Q: What chemical problem does this site on the Ni,Fe-hydrogenase maturation factor from the Terrabacteria group pose?

A: Its helices expose greasy side chains beside charged ones, so a binder must cover the former while accommodating the latter. All structures and binding effects here are computed estimates, untested by experiment.

Q: The target sequence is: MCRCLRRRKWRSKLVEQEMKEKILVLGVGNLILSDEGAGVHLARRLQELDLPDCVEVQDGGTQGLELLGYMDDVAKLIIVDCVKAGEEPGSIYRFEPDAIDVIPKKYKISFHDLGIYDFIRIAQAMEVLPPTVIFGIEPETFAWGESLSPSVEAKMDKLEGFVLGEIEEGVRGLGAGGL

The starting binder, a three-helix minibinder, is: NLAELFIALFDSMTPDAKAEFSRLLRRELRAAAAQPPTEENRERFYARIFEILGELARESADQ

A model of the two together, with the target as the first chain:
């Protein structure tokens, strides 16, 4: 049995494994605009759970290009956001980056800001976007306030359940990589 | 918008310029993370990134 060949293959696999060992959950939005903060609220709920060490949950807030700094070693990206797509408030969506054009534009573009969907397009163009799933929840209101509307609040447990299911699938995928 | 400008400039680069941009971007991200997260520092980071982007895109056009 040739251990030299196994040792070379083992080293190569270790390098690849170390570069892609993380499931990253980003909650995005503005906490002071009621339902626009739903993604950040969900991230905060997830941060209170005992998740596997390979799972990282971050408050992405309203960041754009800065998010590229979180992408090292990310095998899967899960984004949680408020998405206004014309369904009833509290409706939950699951989509991938190739479906972004079919949702209403959510560019919160000031003259100087890039948002999460701009980040996704830039990361795709640079070929550094990991496999990505977006969960959206339909807002009722963007009024000033730190609390979610009743319609959105009533769906947060269900949204959490969907996101946890996606996390579990991502964690299983890391194990299935055979390392 | 700024994302369209970014992508247009990046896509205009040679493969070597794209690799160099990715290296410089990673360095700028680390430098920015070492600074207080003020609006001023965020603006400086974005300005620096678009400066690098423009320089490398121009160099690629001159080839």
């Amino acid at each position: 049995m040739c251990r030299c060949l196994r040792r070379r293959k083992w080293r190569s696999k270790l390098v690849e494994q170390e570069m892609k060992e993380k499931i990253l959950v980003l909650g995005v939005g503005n906490l002071i605009l009621s339902d626009e903060g739903a993604g950040v609220h969900l991230a905060r709920r997830l941060q209170e759970l005992d998740l596997p060490d390979c799972v990282e949950v971050q408050d992405g807030g309203t960041q754009g290009l800065e998010l590229l700094g979180y992408m090292d070693d990310v095998a899967k990206l899960i984004i949680v956001d408020c998405v206004k797509a014309g369904e009833e408030p509290g409706s939950i969506y699951r989509f991938e980056p190739d479906a972004i054009d079919v949702i209403p534009k959510k560019y919160k573009i000031s003259f100087h800001d890039l948002g999460i969907y701009d980040f996704i397009r830039i990361a795709q163009a640079m070929e550094v976007l990991p496999p990505t799933v977006i969960f959206g929840i339909e807002p009722e209101t963007f009024a000033w306030g730190e609390s979610l509307s009743p319609s959105v609040e009533a769906k947060m447990d269900k949204l959490e359940g969907f996101v946890l299911g996606e996390i579990e699938e991502g964690v299983r995928g890391l194990g299935a990589g055979g390392l | 918008n700024l994302a369209e400008l970014f992508i247009a400039l990046f896509d205009s680069m040679t493969p070597d310029a794209k690799a160099e941009f990715s290296r410089l971007l990673r360095r700028e991200l680390r430098a920015a993370a070492a600074q207080p997260p003020t609006e001023e520092n965020r603006e400086r980071f974005y300005a620096r990134i678009f400066e690098i982007l423009g320089e490398l895109a121009r160099e690629s056009a001159d080839q």

Each step mutates the parent sequence, the best design so far. Binder R42, in helix 3, packs against target E66 and forms salt bridges with E66 and D113. What is the expected effect of R42Y?

A: It is expected to diminish binding. Tyrosine still lies against E66, but both salt bridges disappear, suggesting that this acidic patch wants a positive partner.

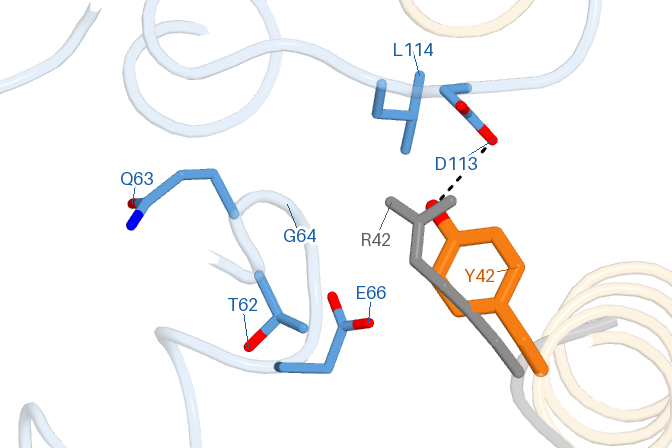
R42Y near target E66 and D113, with the old side chain gray, the new one orange and target residues blue. Here and below, any dashes link polar atoms that lie close in one sampled model; the text goes by what most predictions agree on, which may be fewer bonds.

Q: Binder F10 rests on target M126, which S22 grazes, and R42 has its salt bridges. Is F10M+S22Y+R42K a gain or a loss?

A: A large predicted loss. Y22 packs against M126, but M10 hardly reaches it, and K42 only brushes target T62 and E66. Charge alone may not suffice at 42, though the three mutations share the blame.

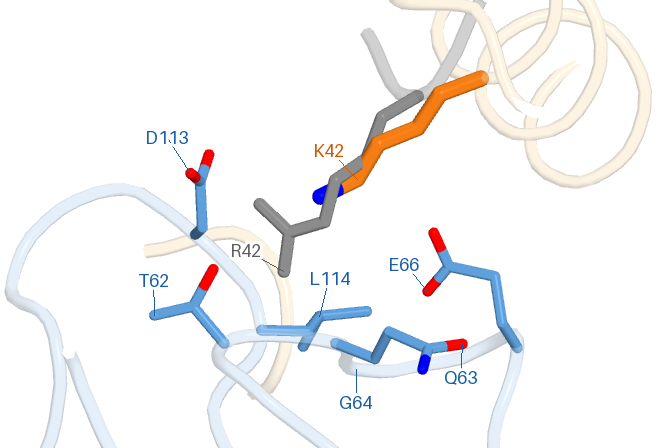
R42K near target T62, E66 and D113.

Q: Binder D62, near the end of helix 3, makes no steady target contact. Does D62A improve affinity?

A: Yes, predicted affinity is better, and D62A joins the parent sequence. Alanine makes no steady contact either, so the contacts don't explain the gain.

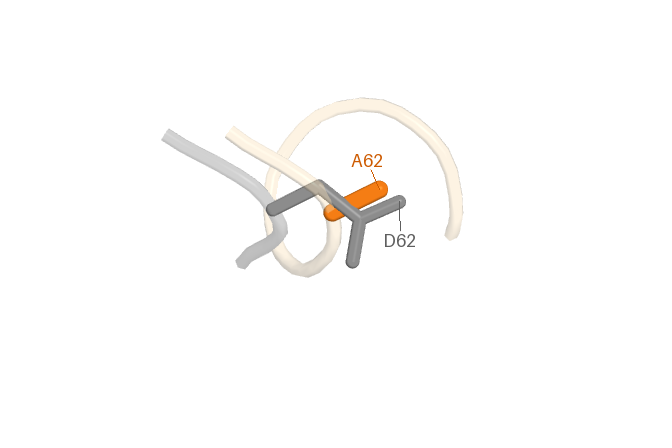
D62A, with no target residue close enough to draw.

Q: Binder F10 packs against target M126, D11 grazes A125, and R26 forms a salt bridge with D72. Does F10Y+D11N+R26K bind more strongly or weakly?

A: More strongly, by prediction, and all three carry forward. Y10 keeps an aromatic ring on M126, N11 still grazes A125, and K26 only brushes D72. That salt bridge appears dispensable, but which mutation helps is unclear.

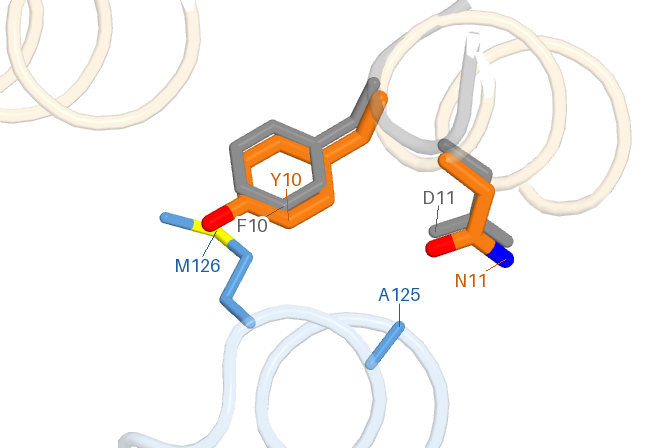
F10Y and D11N beside target A125 and M126.

Q: Binder I7, in helix 1, packs against target R121, I122 and A125. Is I7P favourable?

A: No, it is predicted to be highly unfavourable. Proline keeps only A125. Neighbouring residues find new contacts, but binder L2, F6 and L29 lose target L114, L65 and G69, respectively. Lacking a backbone NH, proline probably distorts the helix.

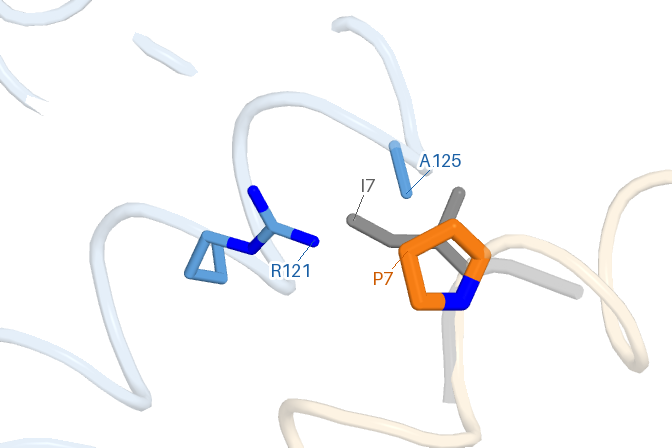
I7P near target R121 and A125, with the old binder laid onto the new pose.

Q: Binder E43 has no steady target contact. What should E43Q do to binding?

A: It is expected to have essentially no effect. Glutamine also stays unengaged, so this charge seems unimportant. The parent sequence keeps E43.

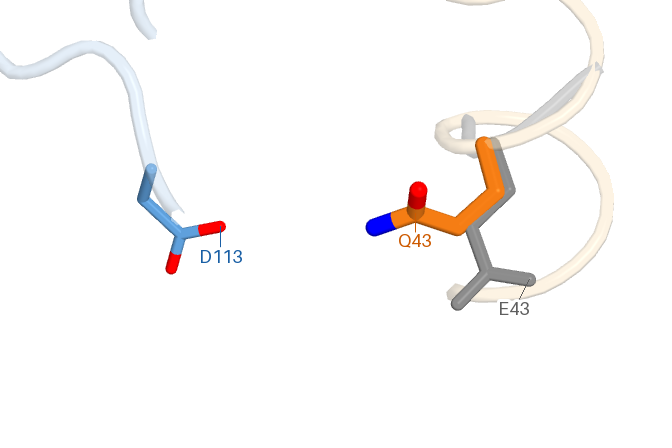
E43Q near target D113.

Q: Binder E4 just grazes target R121. Would E4D be a gain or a loss?

A: Neither, in the prediction, so E4 stays. Aspartate does form a salt bridge with R121, but the cost of shedding water may cancel its benefit.

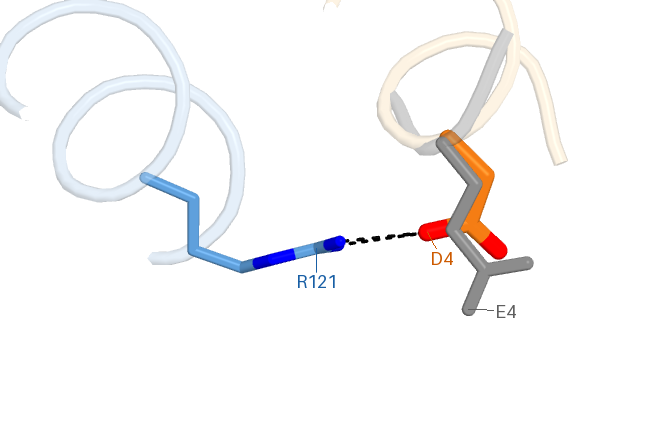
E4D beside target R121.

Q: Binder Y10 and F21 pack against target M126, while L25 lightly touches L68 and M126. Does Y10N+F21D+L25V give better affinity?

A: No, predicted affinity is far poorer, and no reliable bound arrangement emerges. Replacing both rings with small polar groups probably strips M126 of its cover and may loosen the binder's core, though no mutation is isolated.

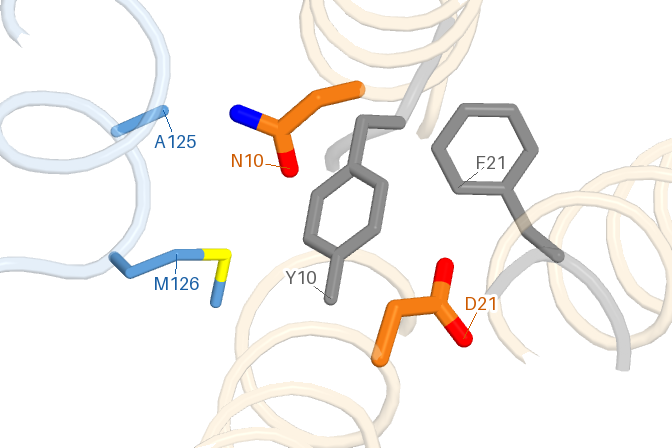
Y10N and F21D near target A125 and M126.

Q: Binder L29, in helix 2, sits against target E66, L68 and G69. Is binding stronger or weaker with L29F?

A: Much weaker, as modelled. Phenylalanine keeps E66 and G69 but loses L68. Beside a glycine, the binder approaches the target's backbone closely, and a rigid ring probably fits less well than leucine.

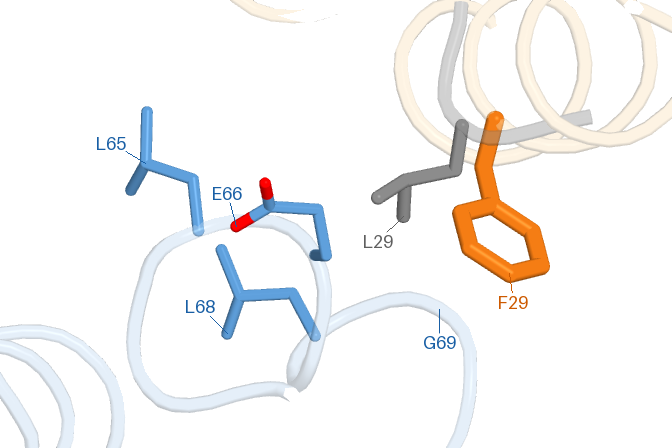
L29F beside target E66, L68 and G69.

Q: Binder A3 touches target D118, F6 packs against L65, I122 and M126, and F45 against L65 and E66. Is A3L+F6V+F45I a favourable change?

A: No, it is computed to be very unfavourable. L3 adds target Y117, R121 and I122, and I45 keeps its partners, but V6 retains only I122. The binder shifts, gaining contacts around G69 and D72 while L2, I7 and R42 each lose packing. Added bulk at 3 and lost bulk at 6 could both contribute.

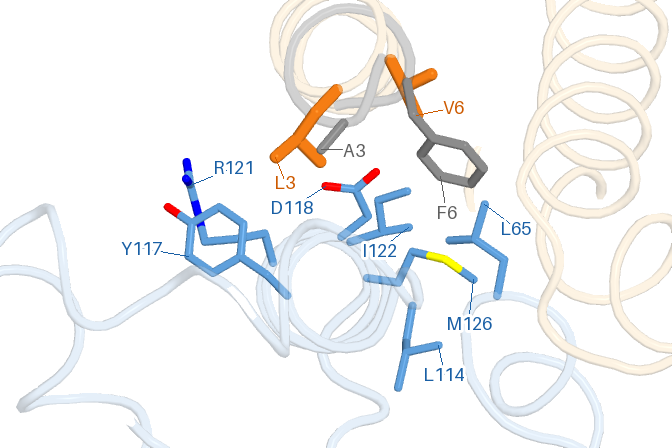
A3L and F6V near target L65, D118, I122 and M126.

Q: Binder I7 rests on target R121, I122 and A125, and L29 on E66, L68 and G69. In the current parent sequence, R42 pairs with E66 and hydrogen-bonds to the T62 backbone. What effect is expected from I7S+L29Y+R42E?

A: It should diminish binding greatly, and the modelled placement is unreliable. Plausibly serine gives up greasy contact, tyrosine crowds position 29 and glutamate repels E66, but their effects can't be separated.

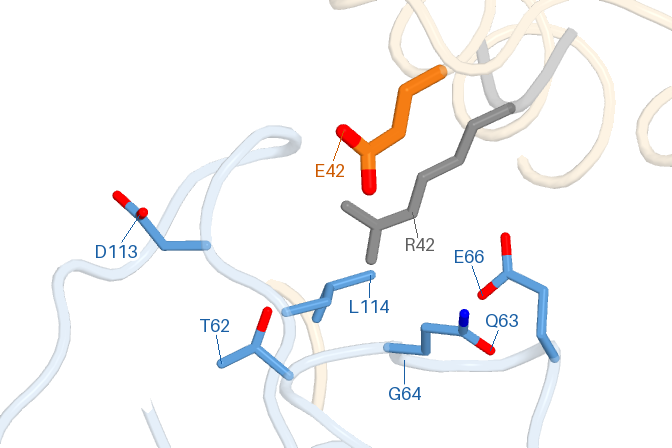
R42E near target T62, E66 and D113.

Q: Binder I49, in helix 3, packs against target L65. Is I49V a gain or a loss?

A: Neither is predicted, and I49 stays. Valine, one carbon smaller, scarcely reaches L65, so this contact seems peripheral.

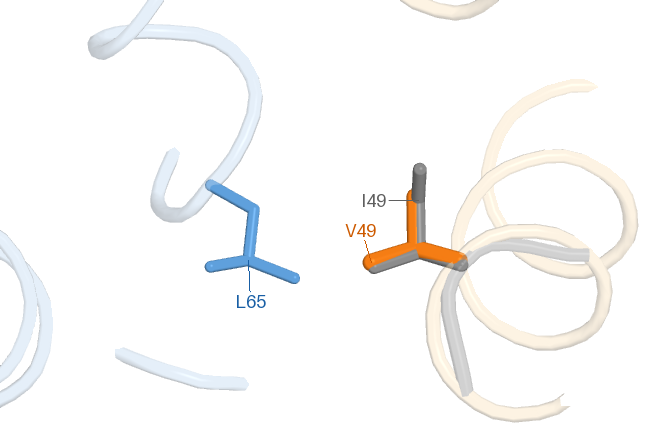
I49V beside target L65.

Q: Binder F45 lies against target L65 and E66. Does F45Q beat the parent sequence on affinity?

A: No, its computed affinity is poorer. Glutamine loses L65 and only skims E66, although binder L25 now packs against target L68. A polar amide is probably a poor substitute for the ring covering L65.

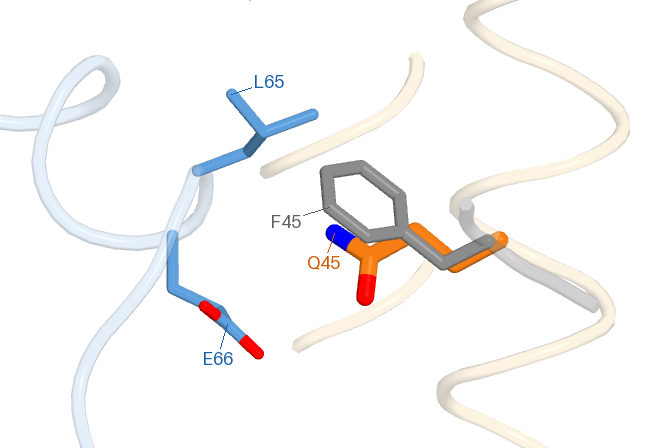
F45Q beside target L65 and E66.

Q: Binder Y46 packs against target L65, E66 and L114, and hydrogen-bonds to E66 and the L65 backbone. Stronger or weaker with Y46W?

A: Far weaker, the prediction says. Tryptophan touches L65, F111 and L114 but makes neither hydrogen bond. Binder L29 loses its packing on E66 and G69, and R42 its packing on E66. The larger ring likely disturbs its neighbours while sacrificing a well-placed hydroxyl.

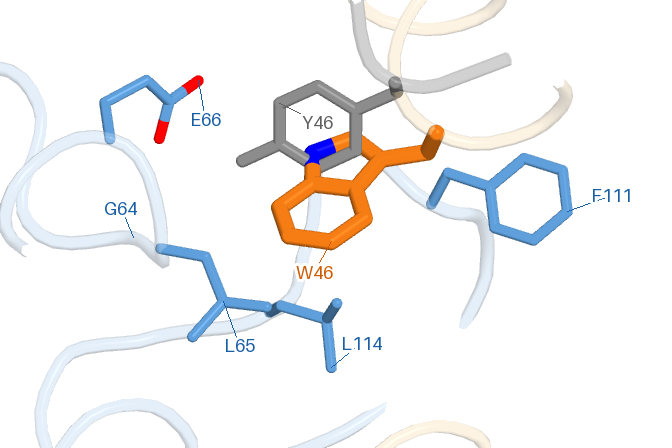
Y46W among target L65, E66, F111 and L114.

Q: Binder E4 lightly touches target R121, L25 grazes L68 and M126, and K26 brushes D72. Is E4P+L25M+K26E favourable?

A: No, it is expected to be strongly unfavourable, with no dependable model of the complex. Proline may disturb helix 1 and E26 may repel D72, but no single cause is established.

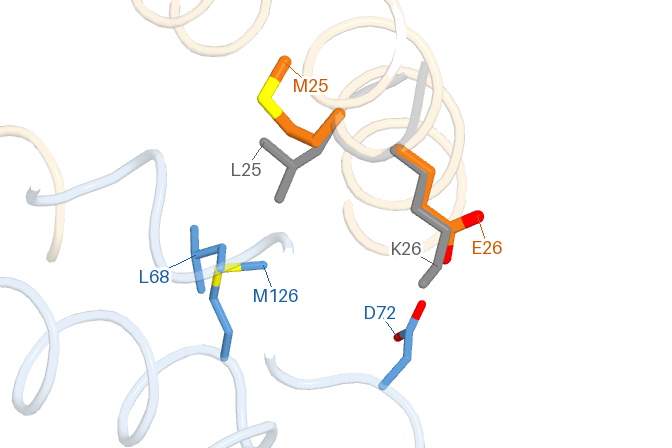
L25M and K26E near target L68, D72 and M126, with the variant laid onto the earlier design's pose.

Q: Binder F6 spans target L65, I122 and M126. What is the expected effect of F6H?

A: Binding is expected to fall sharply, and the binder can't be placed with confidence. Histidine is aromatic but smaller and more polar, probably a poor match for three greasy side chains.

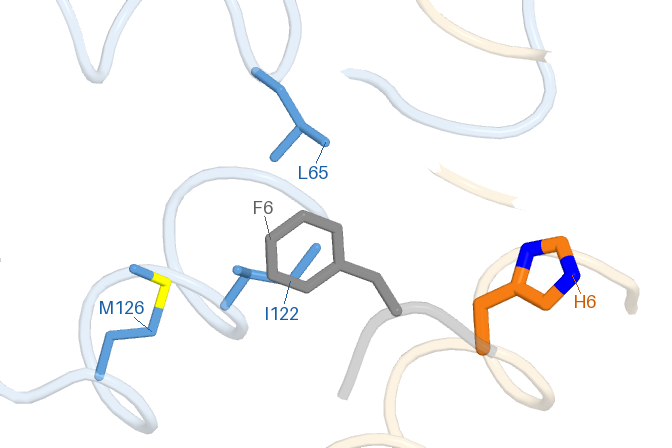
F6H among target L65, I122 and M126.

Q: Which design is best overall?

A: The one carrying F10Y+D11N+R26K+D62A, which has a confidently modelled interface and is predicted to bind better than the start: NLAELFIALYNSMTPDAKAEFSRLLKRELRAAAAQPPTEENRERFYARIFEILGELARESAAQ

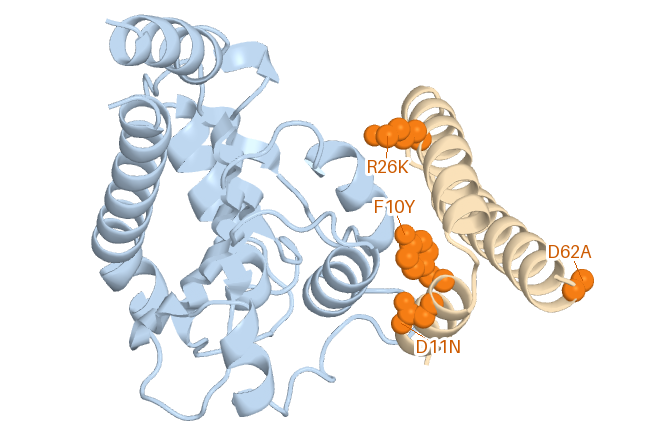
The final complex, with the target pale blue, the binder pale orange and side chains that differ from the start as orange spheres.

Q: What does this target want from a binder?

A: The predictions favor a close-fitting hydrophobic face: phenylalanine at binder position 6 across target L65, I122 and M126, isoleucine at 7 against I122 and its neighbours, leucine at 29 against L68 and G69, and phenylalanine at 45 on L65. Aromatic rings at 10 and 21 cover M126, though the evidence there comes from combined mutations. Around target E66, they favor arginine at 42 for its salt bridge and tyrosine at 46 for its hydrogen bonds.

Positions 4, 43 and 49 tolerate conservative changes. The predictions argue against proline in helix 1, polar replacements at 6 or 45, added bulk at 29 or 46, and losing the arginine at 42.